Client: The target is a bacterial MazF family transcriptional regulator, with this sequence: MRRGEIYRTREAAPERGHKPGYYVVVSRDFIAAHDQIATVVCAPVYSEVLGIPTEIILEPAQGVHHRSAVRCDFLMLMFKSRLTSLVGALSSTKLRDLDLALRIALDLEVPR

The starting design is an 89-residue minibinder: GRARDEDRLAQLARDFFDLVDDGSLDPERYGELFRRFTGVARRLAARASPESARTVSRNLADGRRAVDARDFTDAFRDMLYAVATLGDQ

Structure prediction before any mutation:
């Protein structure tokens, strides 16, 4: 598991209307790839697109069924065991977008 | 054209994923899908930047080694990275 990978859960999530959830791994690779670390930070994916700078747009080419948004304002700690199906990966361009969205979401300095 | 090749690449990756998700133990089927994926990916890479083409070539080489080793989840990961790189075009 590495940063920028997109996973689908098998378990229904009540906060998602009893549908499988989609999540983007945002933790650095040392954490995400470490066999002895059971958790990872993720950004959830929602079908509703708000059009705000802390979202990254996903299309079906990234393994989602419909145009969706990675919601970087709603970071969550997840057990890796919940992330059962690898369905996609962010491109280099979208990884740079993720970096910027996370800086905005966490009120960190934005590079020029 | 390019759009048709992009659709075919995505479909081949999904077909490979379905085998992984189903727990298939058919290495010939994985090998067939990976060979077809490689053919489409190389056509798209020929029209990509030199940097993207080198990245895709590395992904395909790693994926071929993973298929040969029957590490099909790792092979799929390499396919996804190739798809992601080509999607930046």

Where do they meet?

Consultant: Binder helix 4 lies along the target's strand residues L86 to A89, reaching E5 on another strand and S91 to T93 just beyond. Binder helix 1 touches the target's S85. Every structure and outcome here is predicted, and none comes from measurement.

Client: Round 1 makes the binder replacements E51R and F76L. What happens?

Consultant: E51, in helix 3, has no lasting target contact, while F76, in helix 4, rests against the target's L86. The pair scores below the start. No reliable bound arrangement emerges, so the contacts cannot tell us which replacement is responsible.

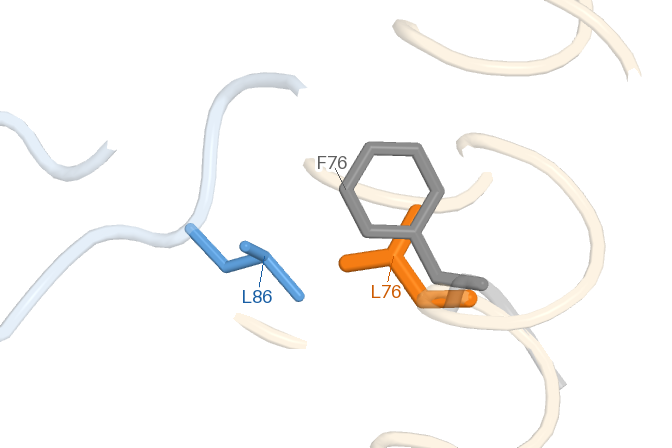
Binder replacement F76L beside target L86, with the old side chain in gray, the new one in orange and the target in blue. Each close-up shows one of several predicted models, with close polar atoms joined by dashes; the text goes by what most predictions agree on, which may be fewer bonds.

Client: What about Y81R alone in round 2?

Consultant: Y81, in helix 4, hydrogen-bonds to the target's E5 and lies against its A89. Arginine here is expected to hurt, and the binder's placement becomes uncertain. It could in principle pair with E5, but probably cannot reproduce the fit of a flat ring.

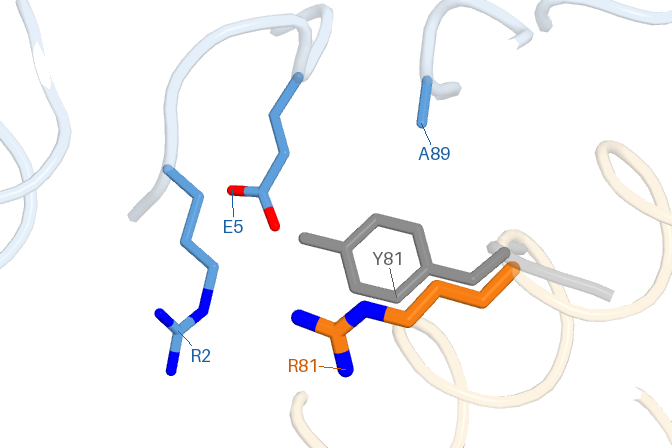
Binder replacement Y81R with target R2, E5 and A89.

Client: And Y81S in round 3?

Consultant: This removes the same ring from beside target E5 and A89. It is predicted to be harmful, so the start remains the current lead. The model finds no clear docking. Serine keeps a hydroxyl, but is likely too short to deliver it to E5.

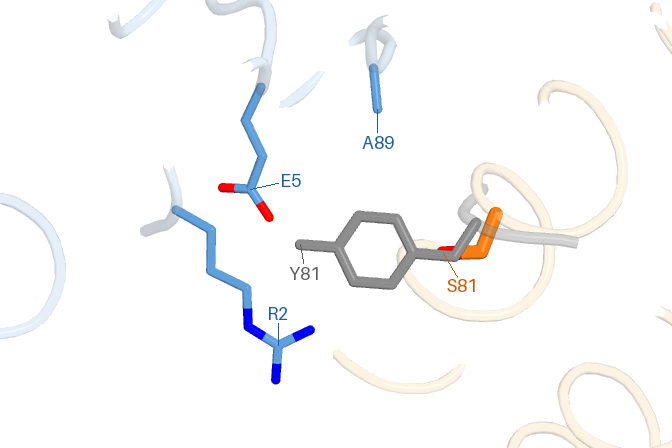
Binder replacement Y81S with target R2, E5 and A89.

Client: Round 4 combines F17R and D74E. How does that fare?

Consultant: F17, in helix 1, touches target S85, and D74, in helix 4, has no steady partner. Together the replacements are expected to help, and this becomes the current lead. E74 forms a salt bridge with target R2, whereas R17 sits near the like-charged target R8. Binder R77 stops packing against target E5, and binder D88 loses its bond to the backbone of target T93. Glutamate's extra reach may outweigh these costs, though neither replacement is tested alone.

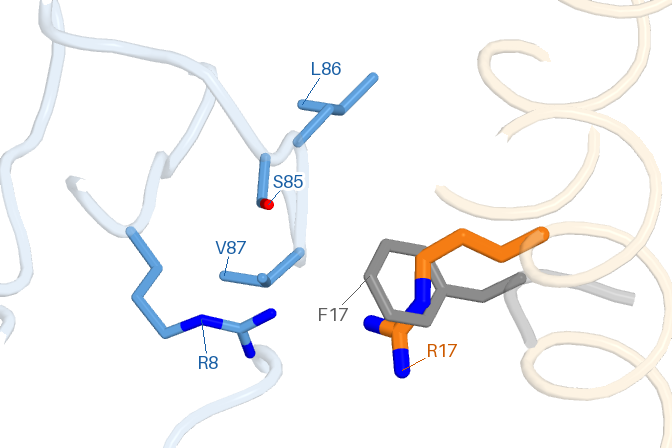
Binder replacement F17R with target R8, S85, L86 and V87.

Client: What do R77N and D88K do in round 5?

Consultant: R77 makes a salt bridge with target E5, close to the positive target R2, and D88 hydrogen-bonds to target S91 and T93. This variant scores far below the current lead and has no dependable pose. Disturbing two well-separated polar anchors on helix 4 is a plausible cause.

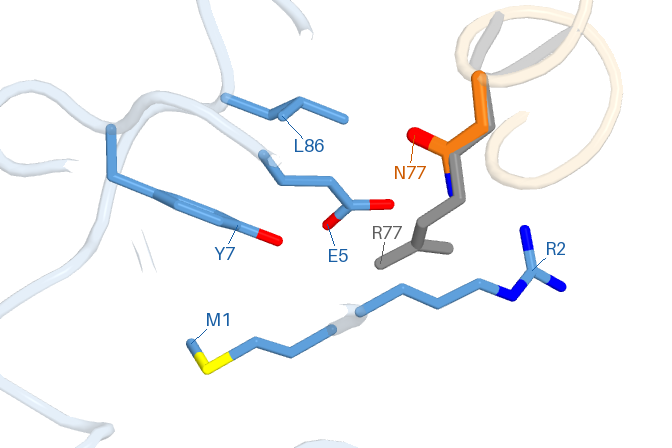
Binder replacement R77N, laid onto the earlier design's pose, with target R2, E5, Y7 and L86.

Client: Round 6 brings E74R and L80M. What is the prediction?

Consultant: E74 pairs with target R2, and L80, midway along the contact face, nestles against target L86, V87 and G88. The variant is expected to be a weaker binder. R74 finds no stable partner, and M80 keeps V87 and G88 but loses L86, although binder D88 regains the backbone bond to target T93. Either the charge reversal or the reduced packing could be responsible.

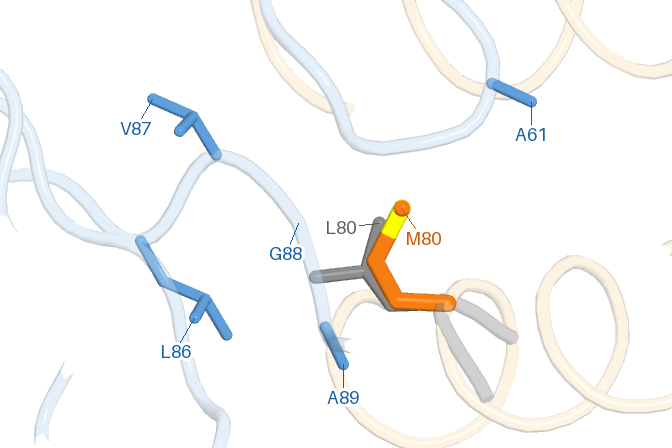
Binder replacement L80M with target A61 and L86 to A89.

Client: How about R77P with Y81F in round 7?

Consultant: R77 bridges to target E5. In the current lead, Y81 hydrogen-bonds to target R2 and E5 and touches A89. The pair is predicted to destabilize the complex greatly, leaving no trustworthy placement. Proline removes the charge and tends to break helices, and phenylalanine lacks the hydroxyl, so both links to E5 are presumably lost.

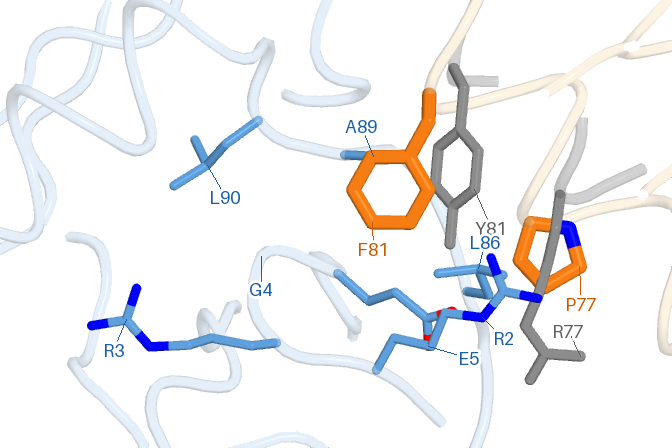
Binder replacements Y81F and R77P with target residues including R2, E5, L86 and A89.

Client: Round 8 is E74Y. What follows?

Consultant: Giving up the glutamate that pairs with target R2 is expected to hurt. The bound geometry is unresolved, but a neutral ring is probably a poor substitute for a negative charge beside arginine.

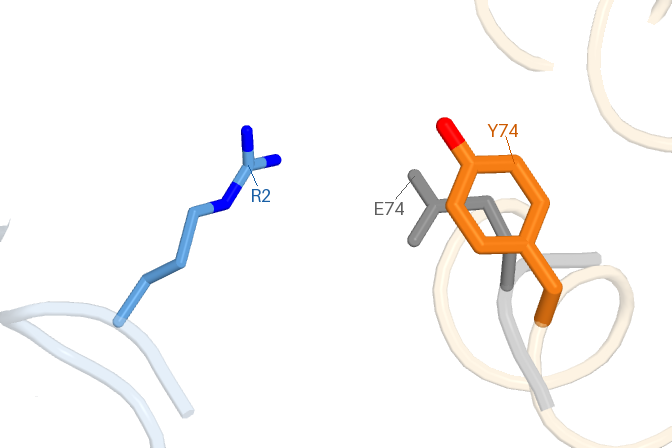
Binder replacement E74Y with target R2.

Client: And Y81D with A84W in round 9?

Consultant: Y81 engages target R2, E5 and A89, while A84, one helical turn along, sits against target S91. This combination scores far below the current lead, with no convincing complex. Aspartate may repel E5, and tryptophan may not fit where a methyl group did. Their shares cannot be separated here.

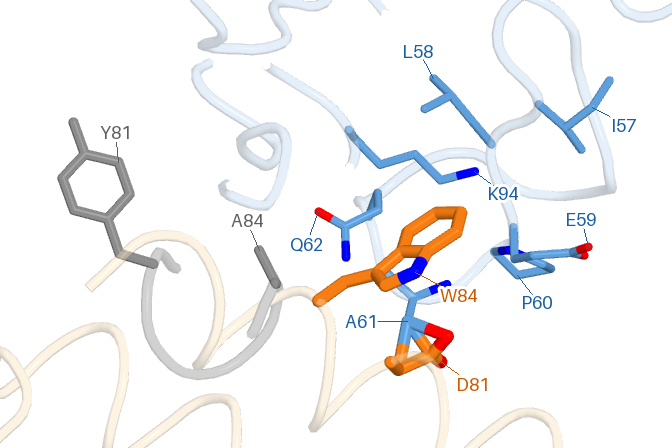
Binder replacements A84W and Y81D with target I57 to Q62 and K94.

Client: What comes of R77E and A84T in round 10?

Consultant: R77 supplies the salt bridge to target E5, and A84 the close contact with target S91. Replacing both is predicted to be very harmful, and the binder has no settled position. I suspect repulsion between E77 and E5, though threonine's branched side chain could also crowd S91.

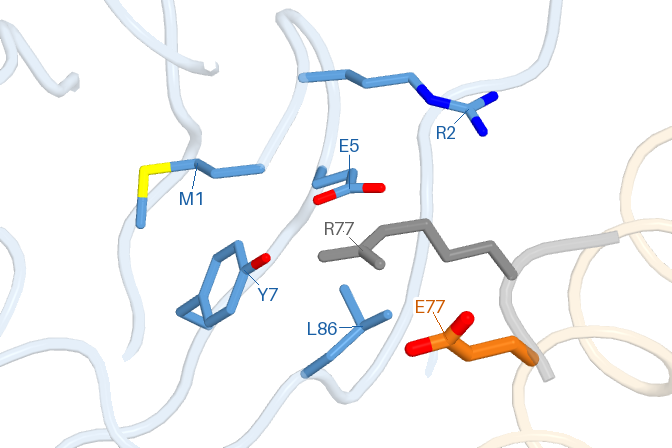
Binder replacement R77E with target M1, R2, E5, Y7 and L86.

Client: Round 11 pairs L80Y with A84Q. How does it compare?

Consultant: L80 covers target L86 to G88, and A84 meets target S91. The variant is expected to be a much weaker binder. Its contacts cannot be read reliably, but both new side chains are larger and more polar, and may hold the helix away from the strand.

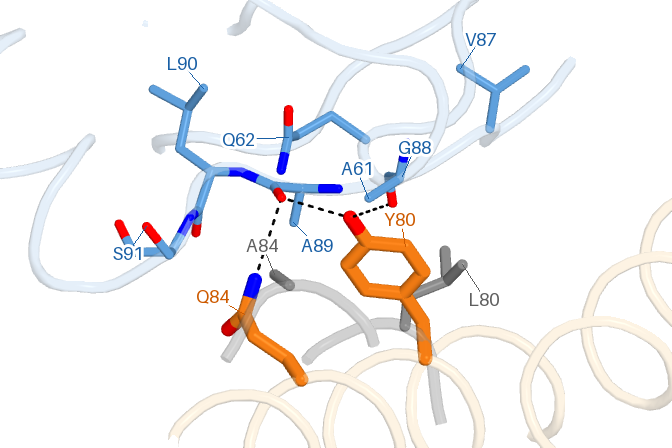
Binder replacements L80Y and A84Q with target A61, Q62 and V87 to S91.

Client: What about E74W in round 12?

Consultant: The residue replaced is again the salt-bridge partner of target R2. Tryptophan scores below the current lead and gives no clear pose. As with tyrosine, aromatic bulk seems unable to make up for the lost charge.

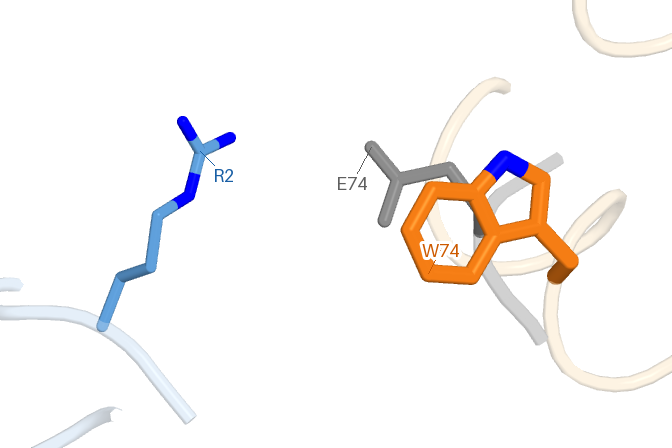
Binder replacement E74W with target R2.

Client: Round 13 makes D78Q. What does that do?

Consultant: D78 is on helix 4 but has no persistent target contact. The replacement is predicted to be helpful, and joins F17R and D74E in the current lead. Q78 has no steady partner either, and binder D88 loses its hydrogen bond to target T93, so the contacts do not explain the gain. One possibility is that glutamine suits a helix better than aspartate.

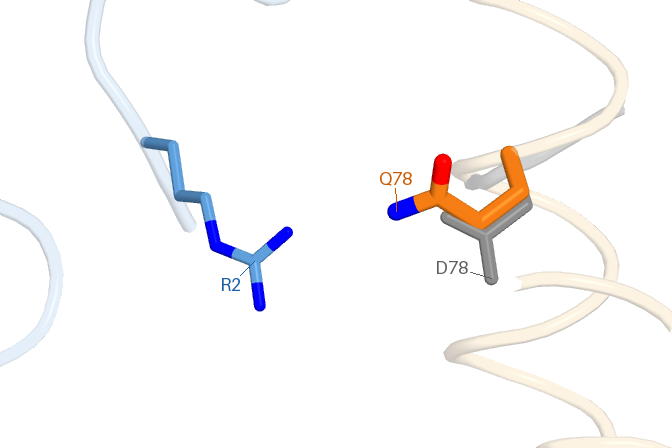
Binder replacement D78Q with target R2.

Client: How do E74A and D88E fare in round 14?

Consultant: E74 pairs with target R2, and D88 now hydrogen-bonds only to target S91. The combination is expected to hurt. E88 bonds to both S91 and T93 and packs against S91, but A74 loses hold of the target. The missing salt bridge probably costs more than those contacts return, which fits the other replacements of E74.

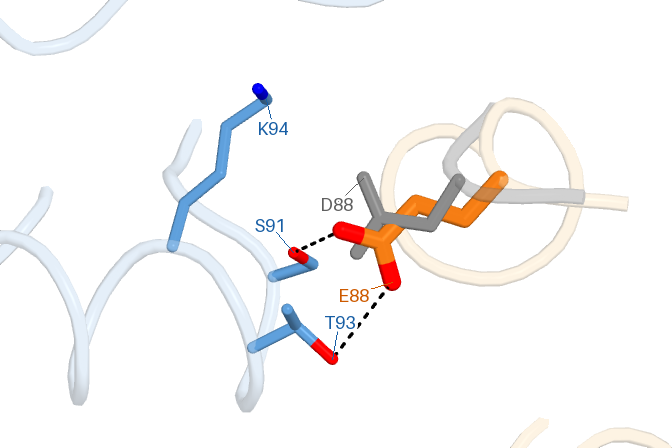
Binder replacement D88E with target S91, T93 and K94.

Client: Round 15 has V83W and A84F. What is expected?

Consultant: V83 touches A61 in a target loop, and its neighbor A84 touches target S91. The pair is predicted to destabilize the complex severely. No credible docking remains, perhaps because two large rings cannot fit where the helix runs close to the target.

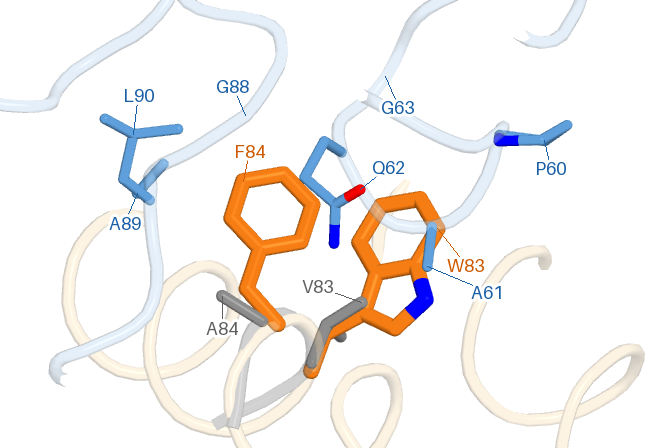
Binder replacements A84F and V83W, laid onto the earlier design's pose, with target P60 to G63 and G88 to L90.

Client: And Y81D by itself in round 16?

Consultant: Y81 bonds to target E5 and leans on target A89. Aspartate scores far below the current lead. D81 only grazes A89 and the bond to E5 is gone, although binder R17 picks up contact with target V87. Arginine and serine cost less, albeit in the starting design, which suggests that a negative charge near E5 adds to the penalty for losing the ring.

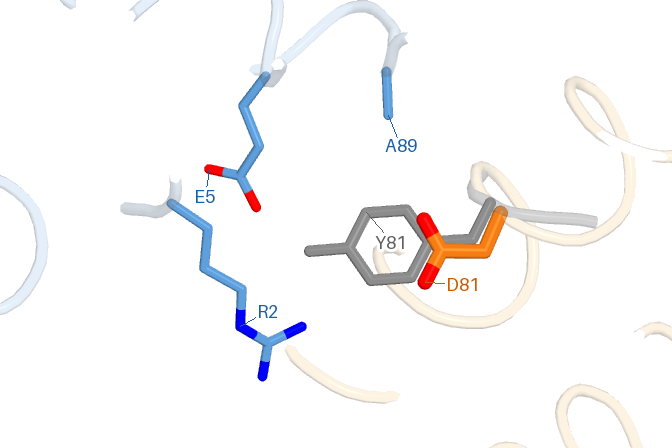
Binder replacement Y81D with target R2, E5 and A89.

Client: What happens with V83I and D88Y in round 17?

Consultant: V83 rests on target A61, and D88 hydrogen-bonds to target S91. This variant is expected to be a far weaker binder, with no well-defined placement. Putting a bulky ring at a small polar contact looks the more disruptive change, but isoleucine's added size may contribute.

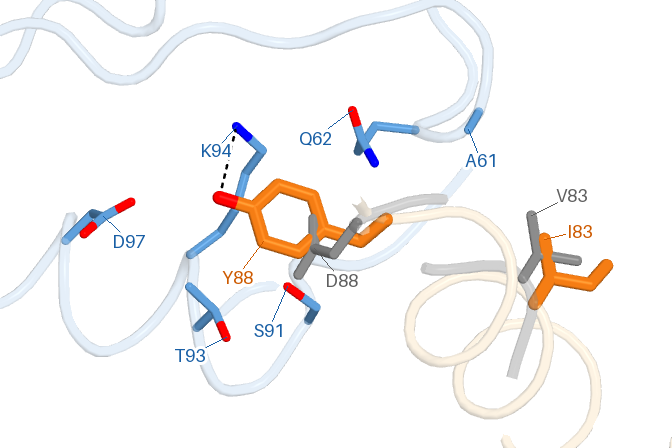
Binder replacements D88Y and V83I with target residues including A61, Q62, S91 and T93.

Client: Round 18 combines A10M with F76L. How does it do?

Consultant: A10, in helix 1, makes no regular target contact, and F76 lies against target L86. The pair is expected to help greatly, and both enter the current lead. M10 reaches target P60, while L76 keeps the L86 contact. Binder R17, D21 and R77 also gain packing against target V87, S85 and R2, respectively. Methionine's reach may seat helix 1 more snugly. Still, F76L appears only in pairs, here and in the unfavorable round 1, so neither replacement can take sole credit.

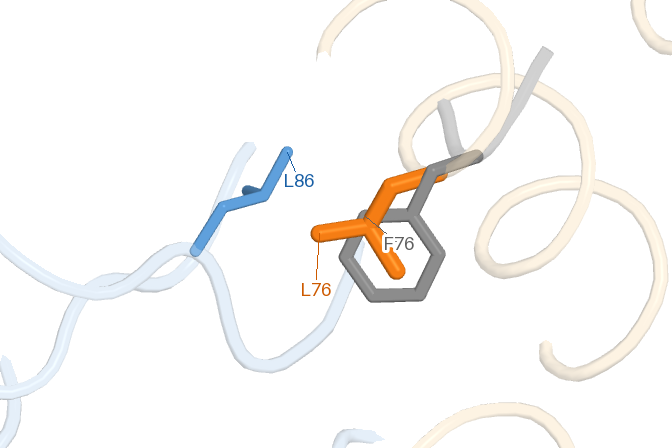
Binder replacement F76L with target L86.

Client: What does G87V do in round 19?

Consultant: G87, near the end of helix 4, just brushes target A61. Valine is predicted to be harmless but no real improvement, so it is not carried forward. V87 packs against A61, as does binder M10 now. Any benefit may be offset by the cost of accommodating a branched side chain.

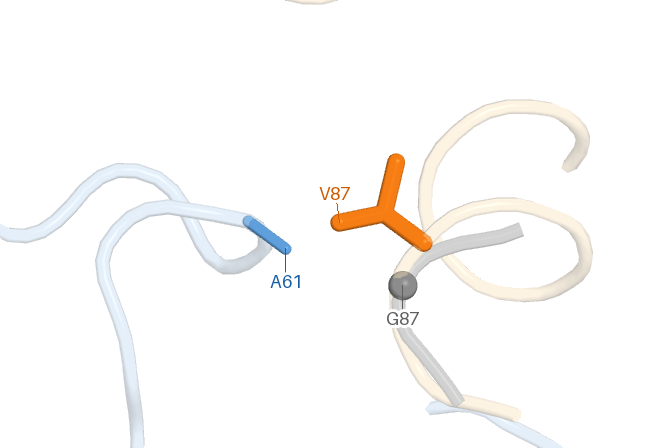
Binder replacement G87V with target A61.

Client: Which design is best overall?

Consultant: The round 18 design, carrying A10M, F17R, D74E, F76L and D78Q. It scores far above the start, and its interface is predicted with confidence. Its sequence is: GRARDEDRLMQLARDFRDLVDDGSLDPERYGELFRRFTGVARRLAARASPESARTVSRNLADGRRAVDARDFTEALRQMLYAVATLGDQ

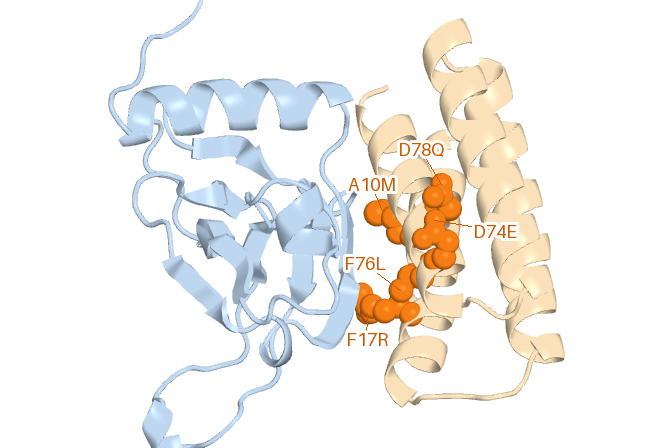
The whole final complex, with the target in pale blue, the binder in pale orange and the side chains that differ from the start as orange spheres.

Client: So what does this target want from a binder?

Consultant: The predictions favor a helix laid along the target's L86 to A89 strand and secured by polar contacts. Single replacements give the clearest support to two binder residues: glutamate at 74, pairing with target R2, and tyrosine at 81, bonding to target E5 while covering A89. Paired replacements also point to arginine at 77 for target E5 and an acidic side chain at 88 for target S91.

Among these anchors, the predictions favor modest nonpolar side chains: leucines at binder positions 76 and 80 against the strand, valine at 83 against target A61, and alanine at 84 against target S91. In the best design, helix 1 widens the interface, with M10 on target P60, R17 on target V87 and D21 hydrogen-bonded to target S85. Glutamine is preferred to aspartate at binder position 78 despite having no steady contact.

On the binder, the predictions argue against losing the negative charge at 74, placing an acid at 77 or 81, putting proline in the contact helix, and adding bulk at 80, 83 or 84 or a large ring at 88. Apart from those at 74 and 81, these cautions rest on replacements made in pairs.